The target was dynein light chain.

Target sequence: MAEDLKVVIKSVDMGEEMQSEAIEVTTQAVKQSVQEKDMAAHIKREFDKKYQPTWHCIVGKSFGSYVTHETKHFIYFYIGNLAVLLFKSG

Starting nanobody, numbered sequentially along its chain: QVQLQESGGGLVQAGGSLRLSCAGSGRIPDIWAVAWFRQAPGKEREFVSSIVVSEGLLVYRDSVKGRFTIARDNAANAVYLQMNSLKPEDTAVYYCAARDRATKKWYWGQGTQVTVSS

Predicted starting complex, target first:
Amino acid sequence: MAEDLKVVIKSVDMGEEMQSEAIEVTTQAVKQSVQEKDMAAHIKREFDKKYQPTWHCIVGKSFGSYVTHETKHFIYFYIGNLAVLLFKSG
Amino acid sequence: QVQLQESGGGLVQAGGSLRLSCAGSGRIPDIWAVAWFRQAPGKEREFVSSIVVSEGLLVYRDSVKGRFTIARDNAANAVYLQMNSLKPEDTAVYYCAARDRATKKWYWGQGTQVTVSS
């Protein structure tokens, strides 16, 4: 039996509706994509469409980051062993 | 009219445990997720944990991972938050919320007070 995926929200500056959408869109991206870059593209495009440009997304198992984001437009979380950074800047 | 009712809050000493329950009245025909949020005095409401019903996906904020467990009881039509190893920092009003998949709106409960004394 497949285990339930677990999400751990590491850092967030984002409203409740948008947080939930981030998790929902990411779940779909993980189901539909094999490569991390394709997951990132899916998430970024959905967020640009729903919440206006410009969003940036990084998906990977291990990475450092240092970014500037618009207030209330930042989330960093794990889904399983993948880290997801999603934020709006620009 | 959908209504959510939290229960199980109270006063507990640090290191103790509480189990919060969220029961729904009325009908939410297509629930995407049930979540717990909390709000401490003078702070903004923050996410604690959720279960994405259709996916069986469990979501935790990092500060409660390993101490809190969210679970769904379909027979009781309820969602529970088991809170162990409670800390004074967990003191807050805890709110249950359910998200409708179709409308993407959250329905909120009235909250239950959790107070953790040191």
């Amino acid at each position: 039996m497949a285990e339930d995926l677990k999400v751990v929200i590491k850092s967030v500056d984002m409203g409740e509706e948008m947080q939930s959408e981030a998790i929902e869109v990411t779940t779909q991206a993980v189901k539909q994509s094999v490569q991390e870059k394709d997951m990132a593209a899916h998430i970024k495009r959905e967020f640009d469409k729903k919440y206006q440009p410009t969003w940036h997304c990084i998906v990977g198992k291990s990475f450092g980051s240092y970014v500037t984001h618009e207030t209330k437009h930042f989330i960093y979380f794990y889904i399983g062993n993948l880290a997801v950074l999603l934020f709006k800047s620009g | 009219q959908v209504q959510l009712q939290e229960s199980g809050g109270g006063l507990v000493q640090a290191g103790g445990s509480l189990r919060l329950s969220c029961a729904g009245s009325g009908r939410i025909p297509d629930i995407w997720a049930v979540a717990w949020f909390r709000q401490a005095p003078g702070k903004e409401r923050e996410f604690v944990s959720s279960i994405v019903v259709s996916e069986g996906l469990l979501v935790y904020r990092d500060s409660v991972k390993g101490r809190f467990t969210i679970a769904r009881d379909n027979a009781a039509n309820a969602v529970y938050l088991q809170m162990n190893s409670l800390k004074p920092e967990d003191t807050a009003v805890y709110y249950c919320a359910a998200r409708d998949r179709a409308t993407k709106k959250w329905y909120w409960g009235q909250g239950t007070q959790v107070t953790v004394s040191s």

Nothing here was measured: all structures and binding effects are computational predictions.

Step 1 gave the binder L57->Y, which was predicted to make it bind far worse. In the parent, meaning the best design so far, this CDR2 leucine lay against L5, K6 and V7 on a target strand. With tyrosine, the binder could not be placed reliably, perhaps because the larger, rigid ring did not fit. The change was dropped.

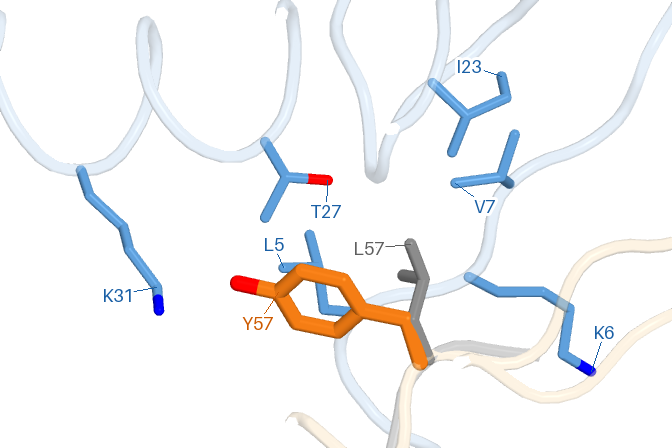
L57->Y, with the old side chain in gray, the new one in orange, and target residues L5, K6, V7, I23, T27 and K31 in blue. Throughout, dashed lines are the polar contacts of just the one model drawn; the description keeps to bonds found in a majority of the models.

When W32->N was made in step 2, the binder was expected to bind about equally well. The CDR1 tryptophan had rested on S20 and E24 of a target helix. Asparagine hydrogen-bonded to E24 instead, and binder E55 gained a hydrogen bond to target Q28. Polar contacts seemingly made up for the lost packing, and the parent kept W32.

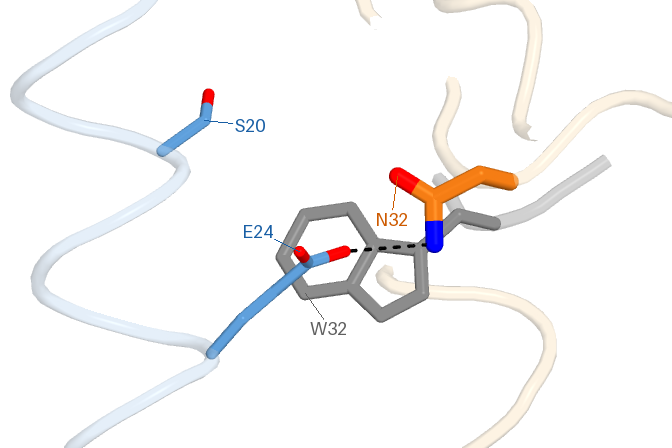
W32->N beside target S20 and E24.

Following L57->S in step 3, predicted binding was greatly reduced. Leucine's packing against target L5, K6 and V7 again gave way to an uncertain binding arrangement. Since a small polar residue fared as badly as a large aromatic one, the site probably needed a hydrophobic side chain of intermediate size. L57 stayed.

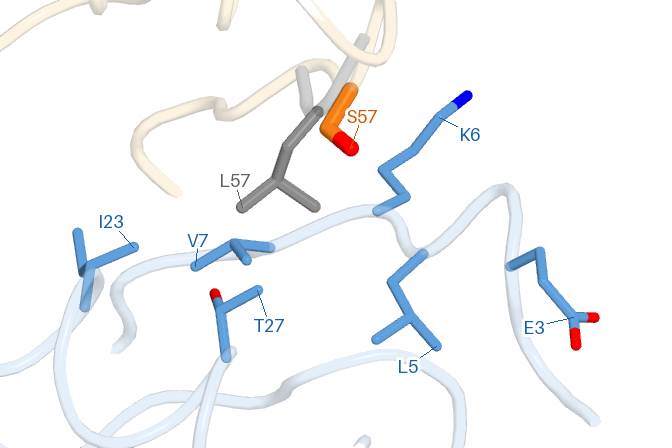
L57->S among target E3, L5, K6, V7, I23 and T27.

Step 4 was A33->E, and its computed effect was favorable for binding. The CDR1 alanine had made no lasting contact, whereas glutamate hydrogen-bonded to target S20. Binder F47 also gained packing against target Q19. The longer side chain plausibly helped by bringing an acceptor within reach of the serine hydroxyl, and this design became the parent.

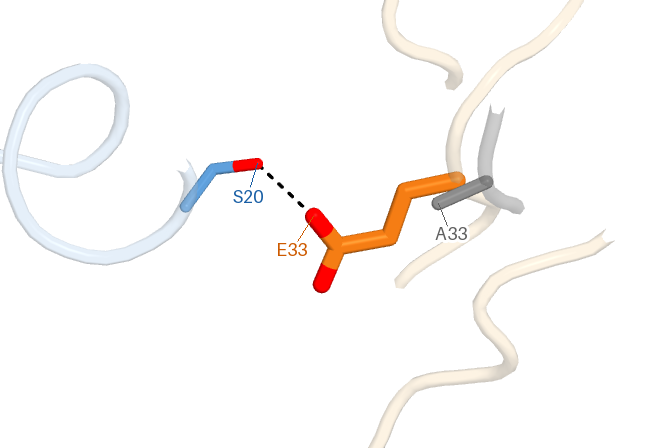
A33->E beside target S20.

Given L58->A in step 5, the binder was predicted to bind much as before. This CDR2 position hydrogen-bonded to target V7 through the main chain, which alanine did equally well, and binder L57 picked up contact with target K6. The side chain at 58 appeared to matter little. The parent was unchanged.

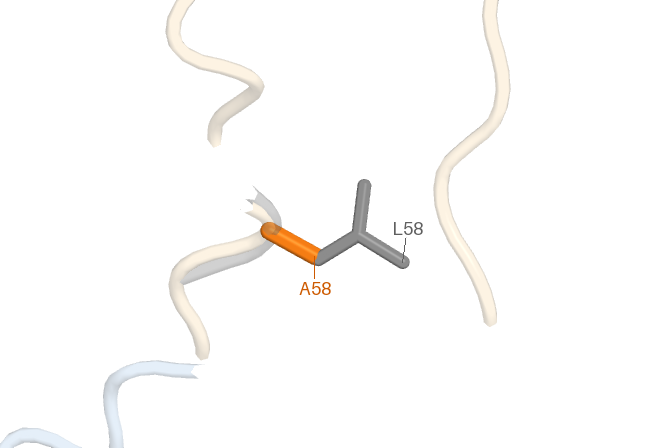
L58->A, with no target residue near enough to be drawn.

When G56->R and W106->Y were made together in step 6, the binder was expected to bind better. In CDR2, glycine had lacked a stable contact, while arginine formed a salt bridge with target D4 and a main-chain hydrogen bond with target L5. In CDR3, tryptophan had leaned on target E16, while tyrosine lay against E16, E17 and S20 and made a backbone hydrogen bond with E17. Either a positive charge near an acidic residue or a closer fit to the helix could have helped, and this step could not separate them. Both changes were carried forward.

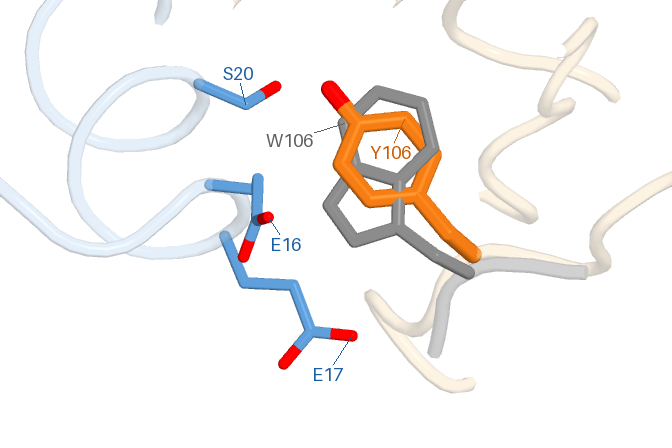
W106->Y beside target E16, E17 and S20.

Following S54->E in step 7, modelled binding was essentially unaltered. Neither residue at this CDR2 position held on to the target. Binder R99 traded its salt bridge with target E24 for a hydrogen bond to the backbone of target E17, apparently an even exchange. S54 was retained.

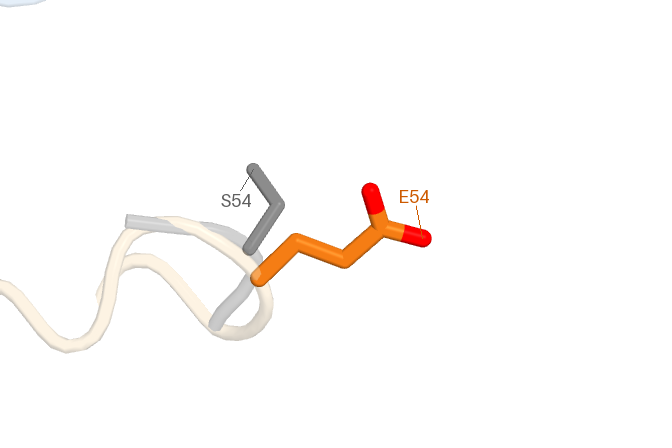
S54->E, with no target residue close enough to show.

Step 8, A102->E, was computed to be neutral for binding. This CDR3 position had no persistent target contact before or after, so the added charge probably faced solvent. The change was not adopted.

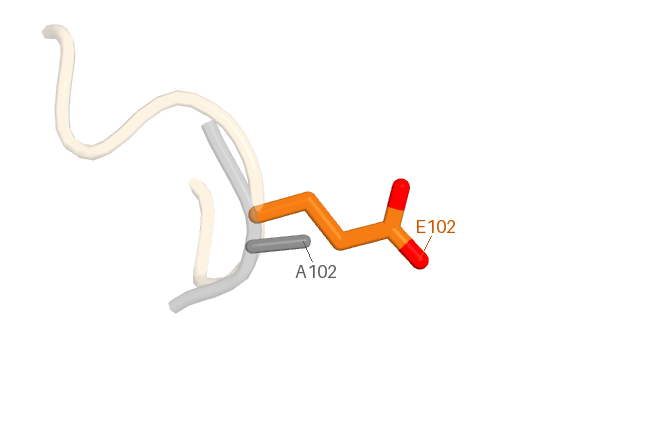
A102->E, with no target residue within drawing range.

Given V34->I in step 9, the binder was predicted to bind about the same. Neither side chain at this CDR1 position engaged the target. Elsewhere, binder R56 gained a hydrogen bond to the backbone of target A2, and binder K104 settled against target E21, without evident benefit. The parent kept valine.

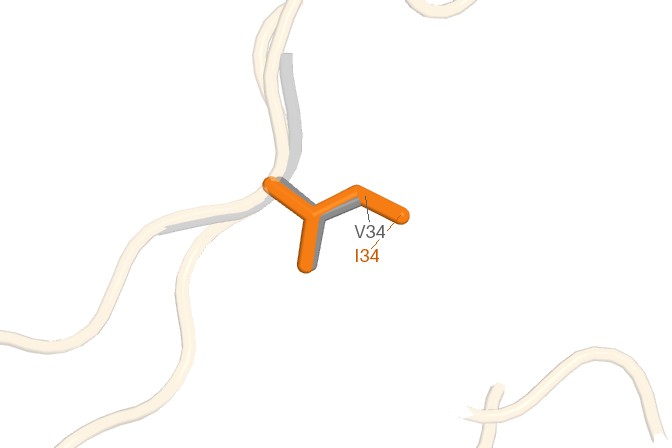
V34->I, with no target residue near enough to appear.

When L58->F was made in step 10, the binder was expected to bind about equally well. Like leucine, phenylalanine touched target D4 and formed main-chain hydrogen bonds with target L5 and V7. Together with the alanine result, this suggested that position 58 worked through strand pairing, which depends on backbone groups more than on side-chain size. Leucine remained.

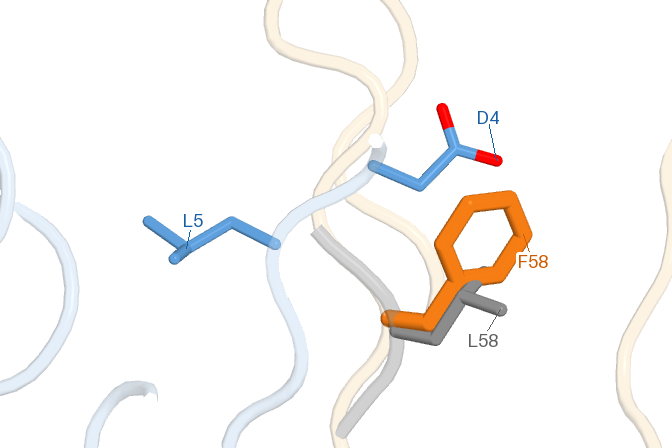
L58->F beside target D4 and L5.

Following V53->E in step 11, predicted binding was enhanced. Neither valine nor glutamate at this CDR2 position made a sustained contact with the target, so the contacts did not explain the gain. An indirect effect on the loop's shape was possible, but only a guess. This design became the parent.

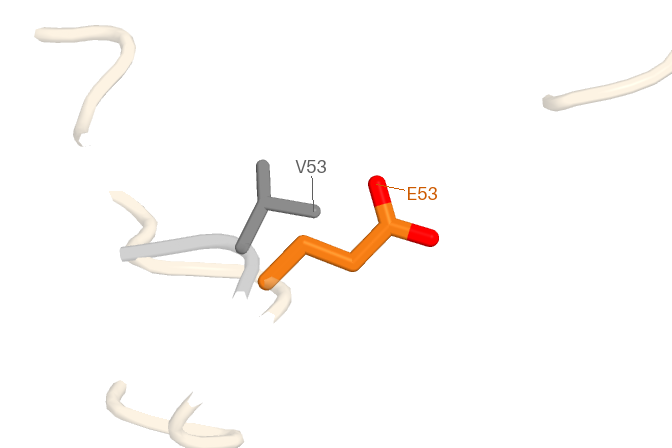
V53->E, with no target residue close enough to be drawn.

Step 12 was the reversal Y106->W, and its computed effect was unfavorable for binding. Tyrosine had packed against target E16 and E17, with a backbone hydrogen bond to E17. Tryptophan only grazed these residues and S20, and binder Y60 lost its packing against target K6. This isolated one change from step 6 and showed that tyrosine contributed in its own right, probably because its smaller ring sat more snugly on the helix. Y106 stayed.

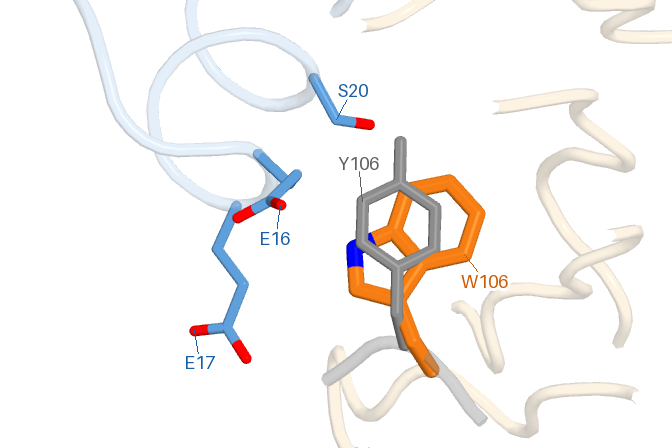
Y106->W beside target E16, E17 and S20.

Given E55->S in step 13, the binder was predicted to bind worse. The CDR2 glutamate had lain across target T27 and formed a salt bridge with target K31. Serine, short and uncharged, merely brushed T27. Binder L57 gained contact with target V7, but binder R56 lost its packing against target A2, and binder K104 its salt bridge with target E24. Both reach and negative charge seemed useful here, and E55 was kept.

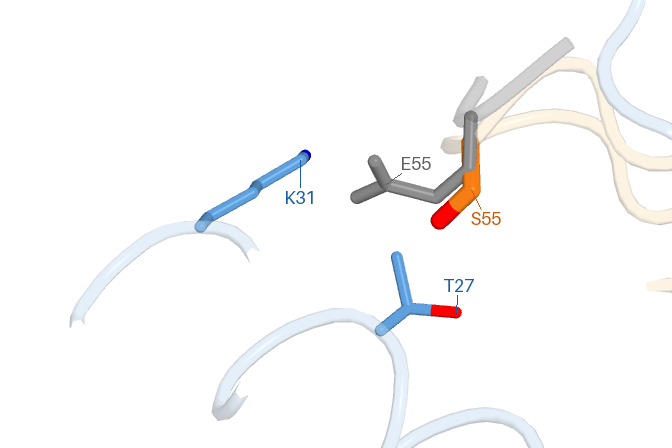
E55->S beside target T27 and K31.

When V59->W was made in step 14, the binder was expected to bind far worse. The CDR2 valine had nestled against the hydrophobic target residues V7 and I9, whereas tryptophan yielded no dependable model of the complex. Its bulky indole probably could not fit without pushing the paired strands apart. The change was discarded.

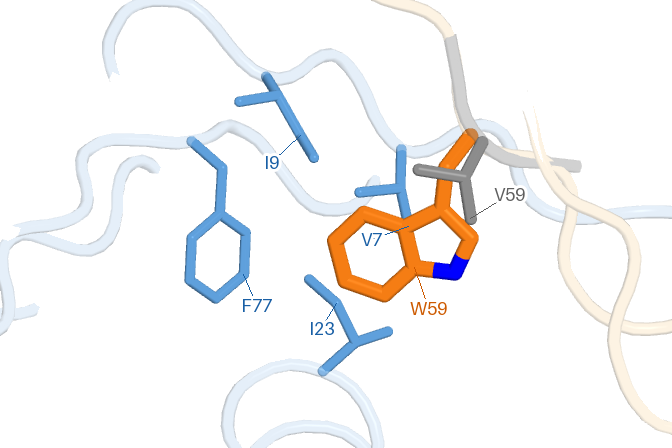
V59->W laid onto the parent's pose, with target V7, I9, I23 and F77.

Following R56->I in step 15, modelled binding was sharply reduced. Arginine had rested on target A2, hydrogen-bonded to its backbone, and paired through the main chain with target L5. Isoleucine kept none of this, although binder L57 gained contact with target V7. Glycine had also lacked contacts here, yet had been tolerated in earlier parents, so isoleucine's branching next to the backbone may additionally have strained the CDR2 turn. R56 remained.

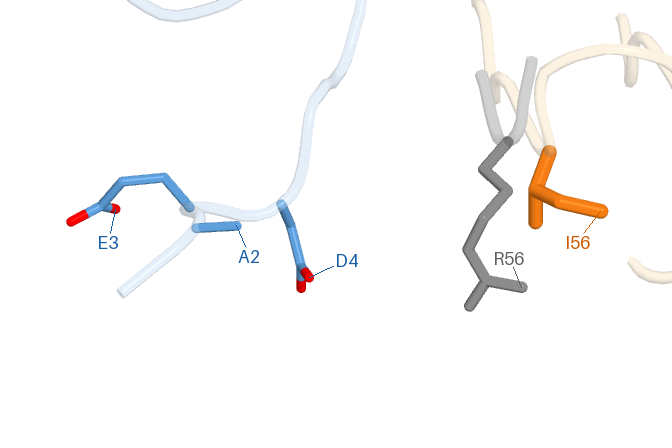
R56->I beside target A2, E3 and D4.

Step 16, L57->I, was computed to be unfavorable for binding. Isoleucine preserved leucine's contact with target L5 and added one with target T27, but binder E55 lost its own packing against T27. The differently branched isomer may have displaced its neighbor. The penalty was milder than with tyrosine or serine, consistent with a site sensitive to size and hydrophobicity first, and also to shape. Leucine was retained.

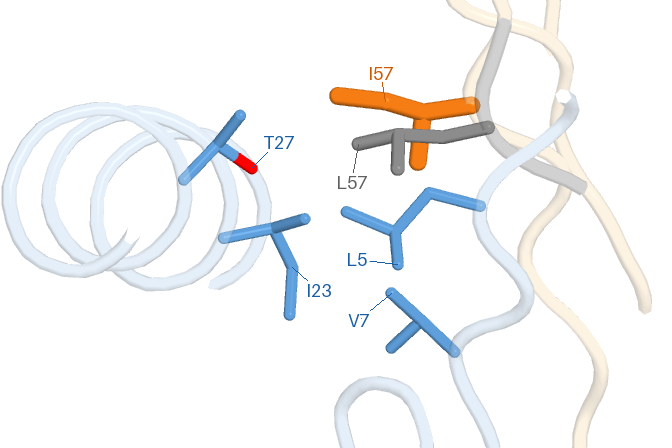
L57->I among target L5, V7, I23 and T27.

The best design overall came from step 11. It carried A33->E, V53->E, G56->R and W106->Y, and it was predicted to bind far better than the starting nanobody, with a confidently modelled interface.

Final sequence: QVQLQESGGGLVQAGGSLRLSCAGSGRIPDIWEVAWFRQAPGKEREFVSSIVESERLLVYRDSVKGRFTIARDNAANAVYLQMNSLKPEDTAVYYCAARDRATKKYYWGQGTQVTVSS

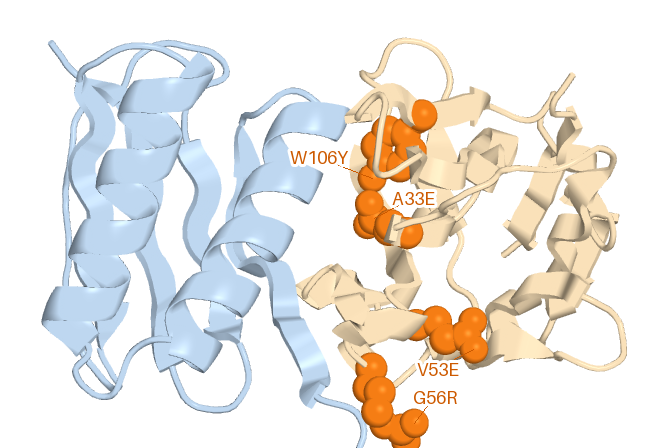
The whole final complex, with the target in pale blue, the binder in pale orange, and the side chains that differ from the start as orange spheres.

Against this target, the predictions favored a binder that paired its backbone with the target strand at L5, V7 and I9, using binder positions 56, 58, 60 and 62. Along that stretch they preferred arginine at 56, leucine at 57 and a compact valine at 59, while 58 accepted both small and large hydrophobic side chains. Framework residues supported the interface, including salt bridges from binder E44, R45 and D62 to target K72, E16 and K10, respectively, although these were never varied.

Along the target helix, the predictions favored glutamate at binder position 33 to reach S20, glutamate at 55 to meet K31, and tyrosine at 106 against E16 and E17. The binder's basic CDR3 residues R99, R101 and K104, also untested, faced the acidic patch formed by target E21 and E24. Glutamate at binder position 53 was preferred for no visible reason, while changes at the other non-contacting positions, 34, 54 and 102, brought nothing. The choices predicted to weaken binding, and so best avoided, were tryptophan at 106, serine at 55 and isoleucine at 57, and above all isoleucine at 56, tyrosine or serine at 57, and tryptophan at 59.